Researcher: The target is a DUF4404 domain-containing protein from Alphaproteobacteria, possibly just one domain of it. Its site is mostly helical, and the design is a 65-residue minibinder.

Target sequence: MKQALDLLLSTLKKLEKTSKTDDITKLEEEISLIIKDLTSSLAENKYSKDDDLKSRIGELGEVIKNLNKNHEKQSKVLEEFMKYIKDRKIN

Starting binder: SELARLLAEAYILLARIRARHVVKEAAERGGGEVTEEAVEEVIKAFMREGILKAKEVIEEVEDDD

Here is the predicted structure of the unmutated complex.
């Protein structure tokens, strides 16, 4: 479990810094597989709750918060782009 | 559990990122076939998929007594 959580953290941090579409797609696929593995481990209670695990969970929360904030701004850009397309598609 | 909630949130985040990049890639390729309706349906599909997977995480973990 700790190894999978560390891999998730490092992959999410890579995703935060990556801007190339092909690389992002690969990272998203990797993250999805890691999340599935972690979910299965959680469902079976195959982990011990210690200070190291709690620290990694806290760090995961911060990384997800930062990614959501960054993509919230980009979502506004996407909304403006869709409005631009709508205005120009008259024909 | 906190970890389960964060994993669910991660699925929703991935769906948002994926939808954004699919739309950006379509626009950059200059596809004359890209319509507003098609873009909206792609975004809706990705968000629904992400929400479904997030729910599966919560249900799989929280279904213990």
């Amino acid at each position: 479990m700790k190894q999978a959580l560390d891999l998730l953290l490092s992959t999410l941090k890579k995703l935060e810094k990556t801007s190339k579409t092909d690389d992002i797609t690969k990272l998203e696929e990797e993250i999805s597989l890691i999340i599935k593995d972690l979910t299965s481990s959680l469902a079976e209670n195959k982990y011990s709750k210690d200070d190291d695990l709690k620290s990694r969970i806290g760090e995961l929360g911060e990384v997800i918060k930062n990614l959501n904030k960054n993509h919230e701004k980009q979502s506004k850009v996407l909304e403006e782009f869709m409005k631009y397309i709508k205005d120009r598609k008259i024909n | 559990s906190e970890l389960a909630r964060l994993l669910a949130e991660a699925y929703i985040l991935l769906a948002r990122i994926r939808a954004r990049h699919v739309v950006k890639e379509a626009a950059e390729r200059g596809g004359g076939e890209v319509t507003e309706e098609a873009v909206e349906e792609v975004i809706k599909a990705f968000m629904r998929e992400g929400i479904l997977k997030a729910k599966e995480v919560i249900e799989e973990v929280e279904d213990d007594d």

How do they meet?

Modeller: Every structure and outcome here is computed, so the rankings reflect predicted interfaces rather than measured affinities. The binder's first helix lays a row of leucines against hydrophobic target residues, including Ile31, Ile35, Leu42, Ile57, Ile64 and Leu67. Its second helix reaches target Thr39 and Ala43. Each trial edits the best design so far, called the parent.

Researcher: Binder Leu13, in the first helix, rests against target Leu67 and Asn68. What does Leu13Thr do?

Modeller: It ranks about level with the parent and is not kept. Threonine touches both residues and hydrogen-bonds to Asn68, while binder Tyr11 gains a hydrogen bond to the backbone of target Ser32. These bonds may offset the smaller hydrophobic surface.

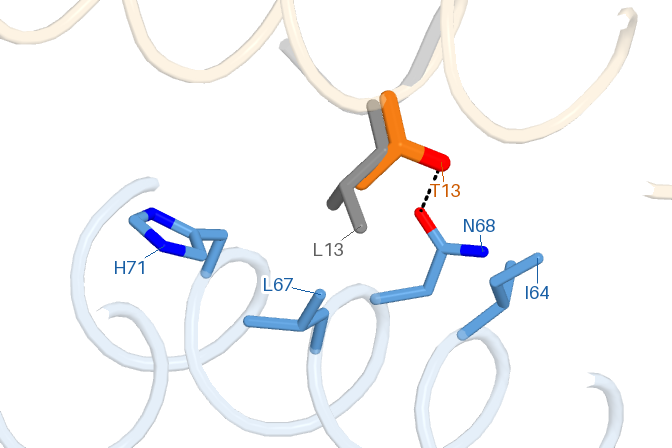
Leu13Thr, with the old side chain gray, the new one orange, and target Ile64, Leu67, Asn68 and His71 blue. These views use one predicted model apiece and draw its polar contacts as dashes; the discussion ignores those that don't recur across predictions.

Researcher: A turn further along, binder Arg16 touches target His71. How about Arg16Lys?

Modeller: Predicted affinity is essentially unchanged, so the parent stays. Lysine keeps the positive charge but exchanges His71 for a hydrogen bond to target Asn68 and contact with target Leu78, apparently an even trade.

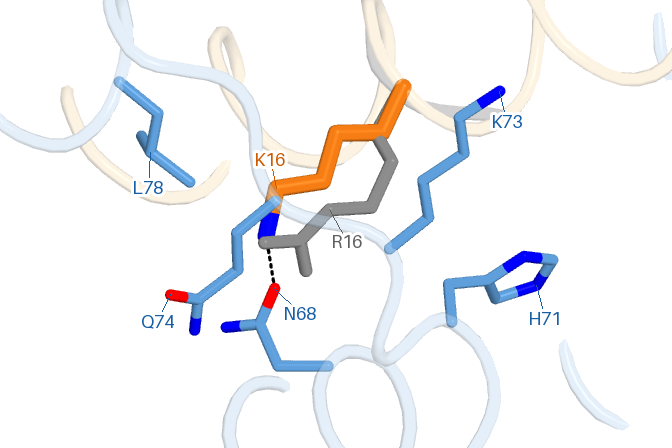
Arg16Lys near target Asn68, His71 and Leu78, with the old binder laid onto the new pose.

Researcher: What about Arg18Lys with Glu60Lys? Binder Arg18, in the first helix, touches target Glu28 and makes a backbone hydrogen bond with it. Binder Glu60, in the second, touches target Ala43.

Modeller: The calculation has no real preference, and neither edit is kept. Lys18 preserves the Glu28 contacts, Lys60 adds target Thr39, and binder His21 reaches target Thr21. The extra contacts seem to contribute little.

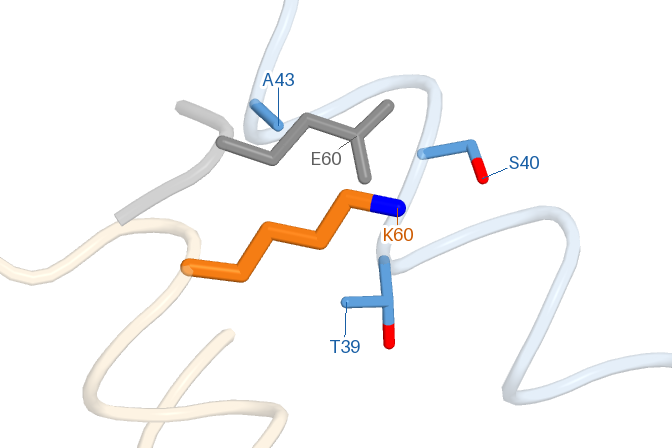
Glu60Lys beside target Thr39, Ser40 and Ala43.

Researcher: And Arg16Lys with Arg18Lys, replacing the arginines that face target His71 and Glu28?

Modeller: The pair performs much like the parent in silico and is set aside. Lys16 trades His71 for a hydrogen bond to target Asn68, and Lys18 holds on to Glu28. Both edits retain a long, positive side chain, which may explain the tolerance.

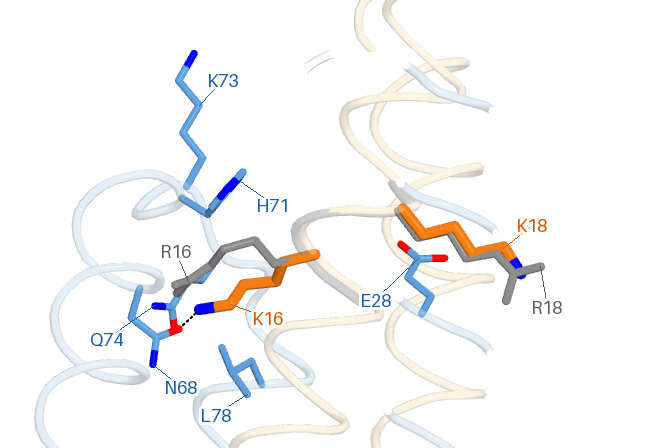
Arg16Lys and Arg18Lys near target Glu28, Asn68 and His71, with the old binder superposed on the new pose.

Researcher: What does Arg18Lys do alone, opposite target Glu28?

Modeller: The modelled interaction is about as strong as before, and the parent stands. Lysine still lies against Glu28, with a salt bridge in place of the backbone hydrogen bond. Either positive residue seems to suit this acidic neighbor.

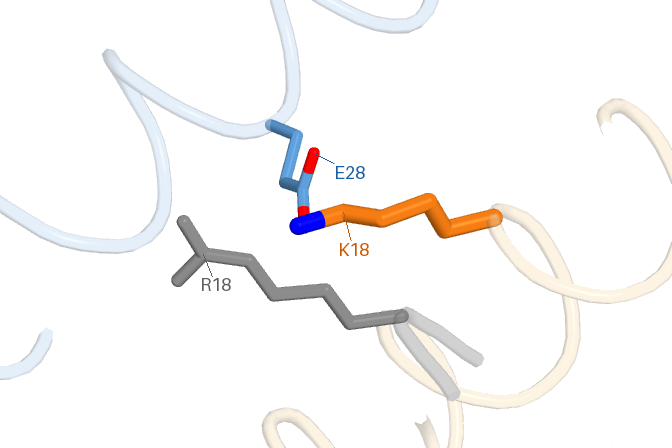
Arg18Lys facing target Glu28.

Researcher: Binder Gly31 sits in a loop without consistent target contact. How does Gly31Leu fare?

Modeller: The ranking hardly moves, so glycine stays. Binder His21 picks up target Thr21, but the leucine finds no lasting partner, so its hydrophobic surface probably goes unused.

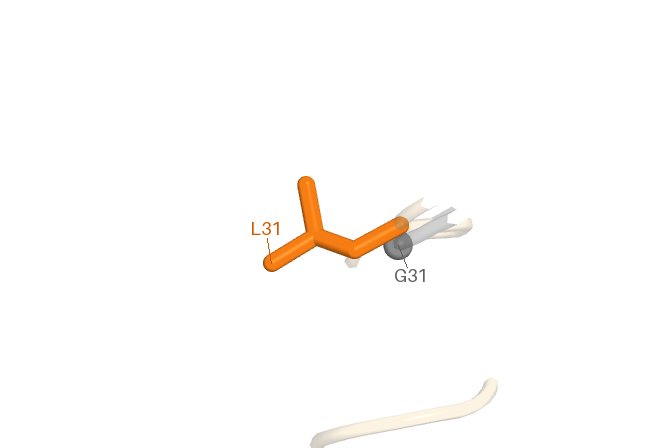
Gly31Leu, with the old binder laid onto the new pose and no target residue near enough to draw.

Researcher: Early in the first helix, binder Leu3 nestles against target Leu42 and Ile57. What happens with Leu3Ser?

Modeller: Predicted affinity is lower, and the edit is dropped. The pose is too uncertain to describe serine's contacts. A small polar side chain probably cannot cover those hydrophobic residues as leucine does.

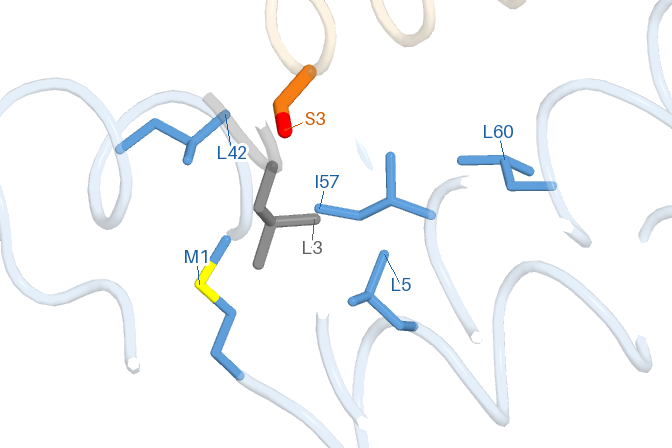
Leu3Ser with target Met1, Leu5, Leu42, Ile57 and Leu60.

Researcher: Glu2Val and Arg20Tyr come together in the first helix. Binder Glu2 leans on target Ile57, and binder Arg20 just grazes target His71. The result?

Modeller: They roughly tie with the parent, which stays. Val2 only brushes Ile57, Tyr20 settles against target Gln74 and Val77, and binder Tyr11 hydrogen-bonds to the backbone of target Ser32. A loss and a gain may cancel, though neither edit is tested alone.

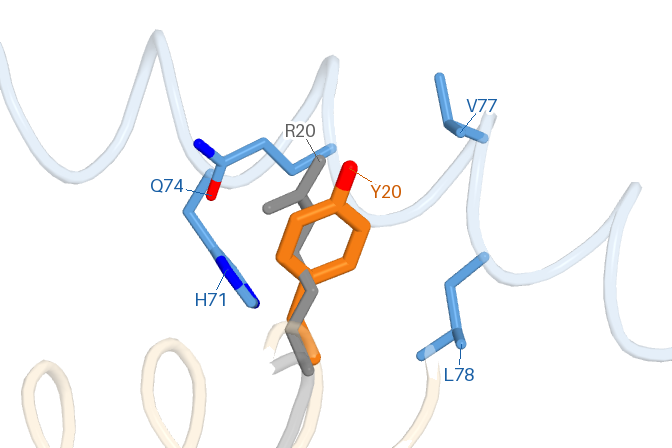
Arg20Tyr beside target His71, Gln74, Val77 and Leu78.

Researcher: In the same helix, binder His21 touches target Ile24, while binder Ala27 has no regular partner. What about His21Ile with Ala27Val?

Modeller: This design outperforms the parent in silico and replaces it. The pose shifts, with Ile21 meeting the target loop at Thr18, Ser19 and Lys20, as well as Ile24. Val27 reaches target Phe81, Met82 and Ile85. Binder Leu14, Arg18 and Glu25 also gain target Leu15, Ile24 and Lys20, respectively. The branched hydrophobic side chains plausibly extend the buried surface, but the credit cannot be divided between them.

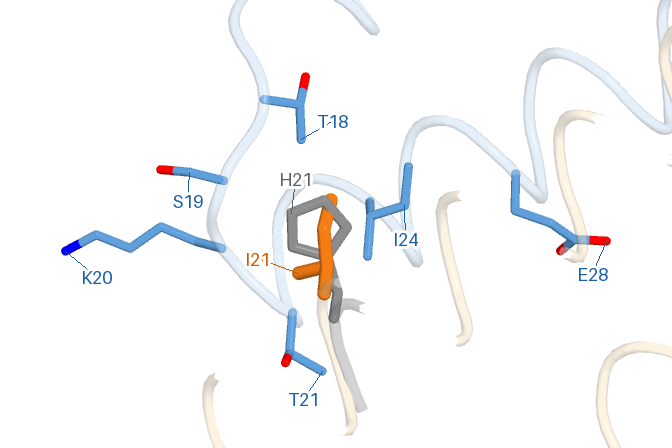
His21Ile near target Thr18, Ser19, Lys20 and Ile24.

Researcher: Binder Glu60, in the second helix, now touches target Thr39 and Ala43. How does Glu60Arg compare?

Modeller: The modelled interaction gets stronger, and the edit is carried forward. Arginine keeps Thr39, leaves Ala43 and hydrogen-bonds to target Ser40. Its reach and hydrogen-bonding group may matter more than charge, since lysine brought no gain, although that was in a paired edit on an earlier parent.

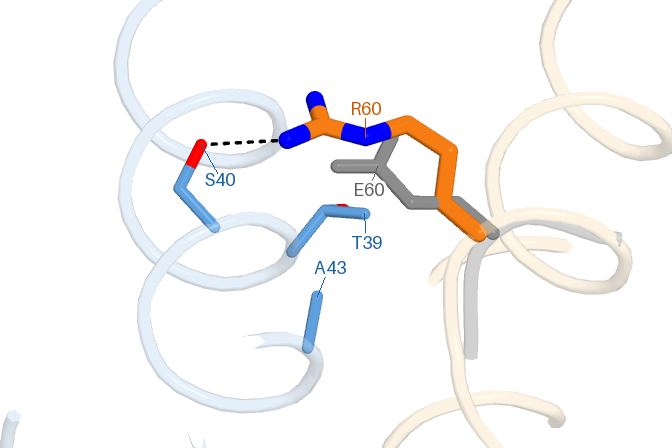
Glu60Arg beside target Thr39, Ser40 and Ala43.

Researcher: Binder Glu33 is a loop residue with no persistent target contact. And Glu33Gln?

Modeller: Predicted affinity stays about where it was, so the parent remains. Glutamine also finds no partner, and binder Val27 loses target Met82 without evident cost. The charge here appears unimportant.

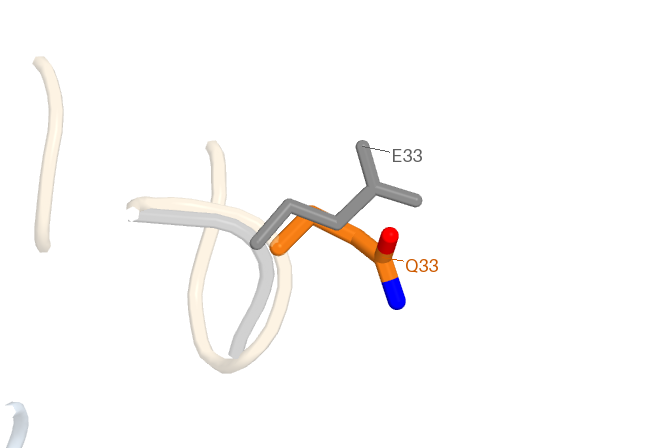
Glu33Gln, with no target residue close enough to show.

Researcher: Binder Leu13 now contacts target Ile64, Leu67 and Asn68, while Asp64, in the binder's tail, has no stable contact. What of Leu13Phe with Asp64Met?

Modeller: The pair ranks far worse and is discarded. Phe13 lies against target Leu15, Leu67 and His71, and Met64 reaches target Ala43. Binder Leu14 loses target Leu15, binder Arg18 loses target Ile24, and binder Ile21 swaps target Thr18 for Thr21. The ring may disturb the surrounding fit, but the tail edit could contribute.

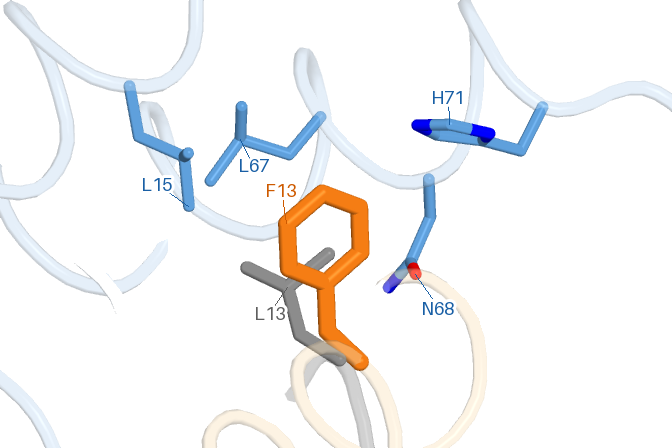
Leu13Phe near target Leu15, Leu67, Asn68 and His71, with the old binder superposed on the new pose.

Researcher: And Leu13Trp alone, at that same contact with target Ile64, Leu67 and Asn68?

Modeller: Predicted affinity is far lower, so leucine stays. Tryptophan exchanges Ile64 for target Leu15 and hydrogen-bonds to the backbone of Leu67. Binder Leu14, Arg18 and Ile21 change contacts just as they do with phenylalanine. This suggests that aromatic bulk here disrupts more packing than a new hydrogen bond can repay.

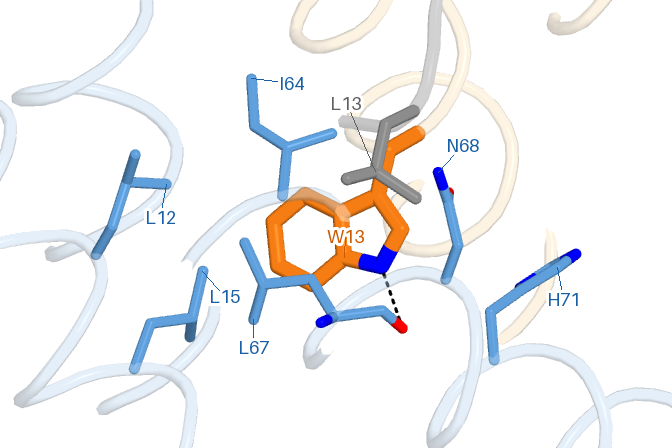
Leu13Trp among target Leu15, Ile64, Leu67 and Asn68.

Researcher: Binder Arg18 now touches target Ile24 and forms a salt bridge with target Glu28. What does Arg18Ala do?

Modeller: It is disfavored by the calculation and dropped. Alanine makes only a backbone hydrogen bond with Glu28. Nearby contacts rearrange: binder Leu13 loses target Ile64, for example, and binder Leu14 moves from target Leu15 to Ser32. Since lysine was tolerated earlier, length and positive charge are probably what alanine lacks.

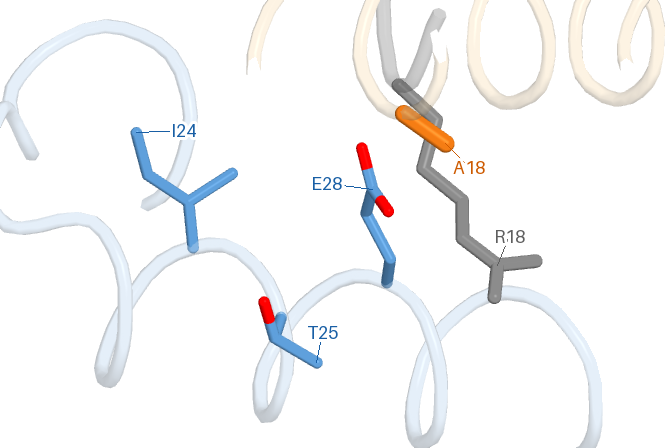
Arg18Ala with target Ile24, Thr25 and Glu28.

Researcher: Binder Val34, in the loop between the helices, makes no consistent target contact. How about Val34Glu?

Modeller: It underperforms in silico and is not kept. Glutamate has no regular partner either, yet the pose shifts, and binder Leu13, Leu14 and Arg18 lose target Ile64, Leu15 and Ile24, respectively, while other contacts form. Direct contacts do not explain this; valine may support the binder's own fold.

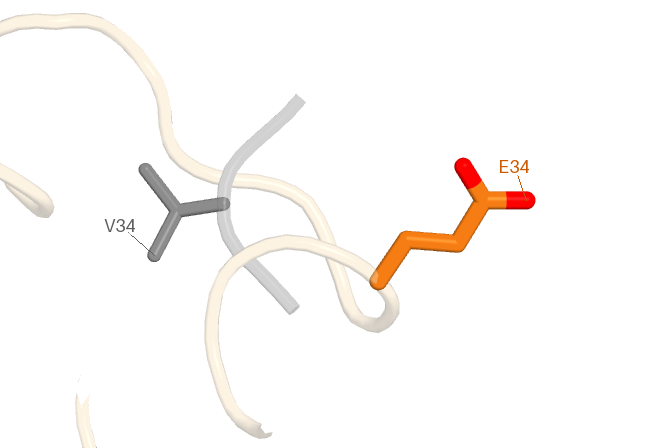
Val34Glu, with the old binder laid onto the new pose and no target residue within drawing range.

Researcher: Binder Arg16 still rests on target His71. What does Arg16Lys do in this parent?

Modeller: Predicted affinity is higher, making this the new parent. Lysine keeps His71, binder Ile17 gains target Ile24, and binder Arg20 hydrogen-bonds to target Gln74. The same edit was neutral in the starting design, so the smaller side chain may help its neighbors settle only after the intervening edits.

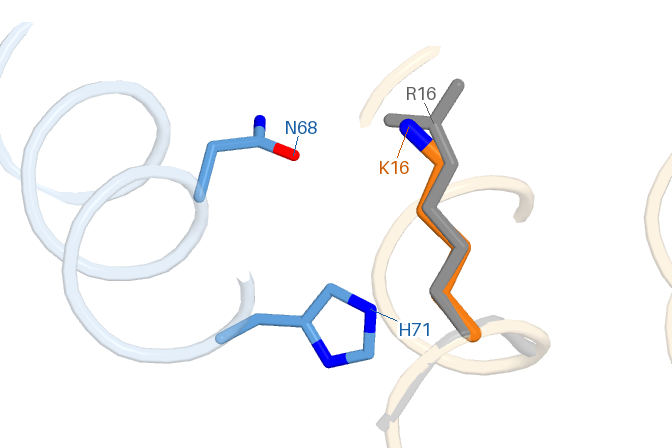
Arg16Lys beside target Asn68 and His71.

Researcher: What about Leu13Thr with Asp65Asn? Binder Leu13 still meets target Ile64, Leu67 and Asn68, and the binder's terminal Asp65 has no lasting contact.

Modeller: The modelled interaction gets much weaker, and both edits are dropped. Thr13 hydrogen-bonds to Asn68 but loses Ile64, while Asn65 remains unengaged. Binder Ile17 trades target Ile24 and His71 for Leu67, and binder Arg20 loses a hydrogen bond to His71. Threonine was tolerated before Leu13 engaged Ile64, so this pose may depend more on leucine, though an effect of Asp65Asn cannot be excluded.

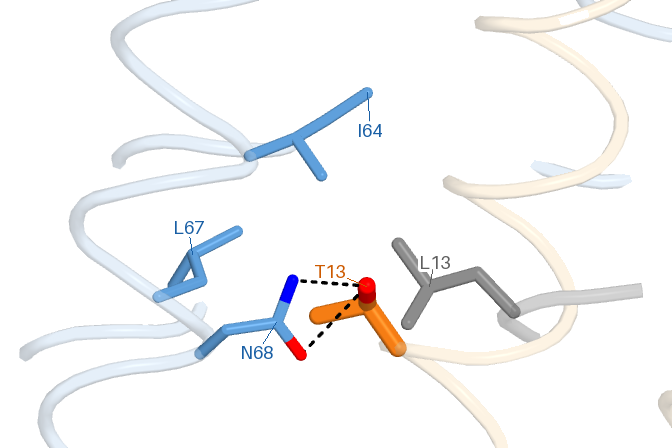
Leu13Thr with target Ile64, Leu67 and Asn68.

Researcher: Binder Val23, in the first helix, sits against target Leu78. How does Val23Ala fare?

Modeller: It ranks worse, so valine stays. Alanine scarcely reaches Leu78, which suggests that valine's extra methyl groups provide useful hydrophobic contact.

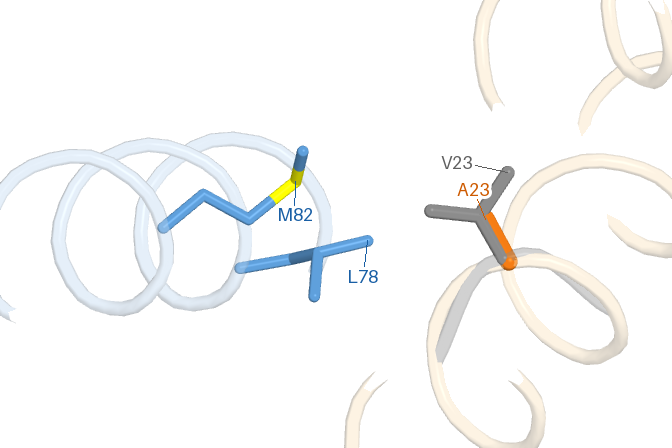
Val23Ala near target Leu78 and Met82.

Researcher: Which design is best overall?

Modeller: The one carrying Arg16Lys, His21Ile, Ala27Val and Glu60Arg. It ranks far better than the start, and its interface is predicted with confidence.

Final binder: SELARLLAEAYILLAKIRARIVVKEAVERGGGEVTEEAVEEVIKAFMREGILKAKEVIERVEDDD

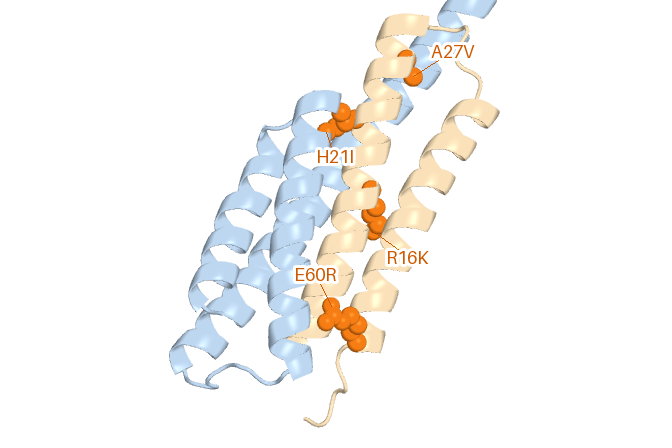
The final complex, with the target pale blue, the binder pale orange, and side chains that differ from the start as orange spheres.

Researcher: What does this target want from a binder?

Modeller: The predictions favor a long aliphatic face on the first helix. Binder Leu3 covers target Leu42 and Ile57, binder Leu13 fits against target Ile64 and Leu67, and binder Val23 reaches target Leu78. Binder Leu6, Leu7, Tyr11, Leu14 and Ile17 fill out the interface, though no edit tests them. Together, binder Ile21 and Val27 extend it to the target's loop and its Phe81 patch.

At the polar edges, the predictions favor a long, positive residue at binder position 18 for target Glu28, arginine at 60 for target Ser40 and, in this pose, lysine at 16 beside target His71. They disfavor aromatic bulk at binder position 13, small side chains at 3, 18 or 23, and glutamate at 34, even though that loop position has no consistent contact with the target.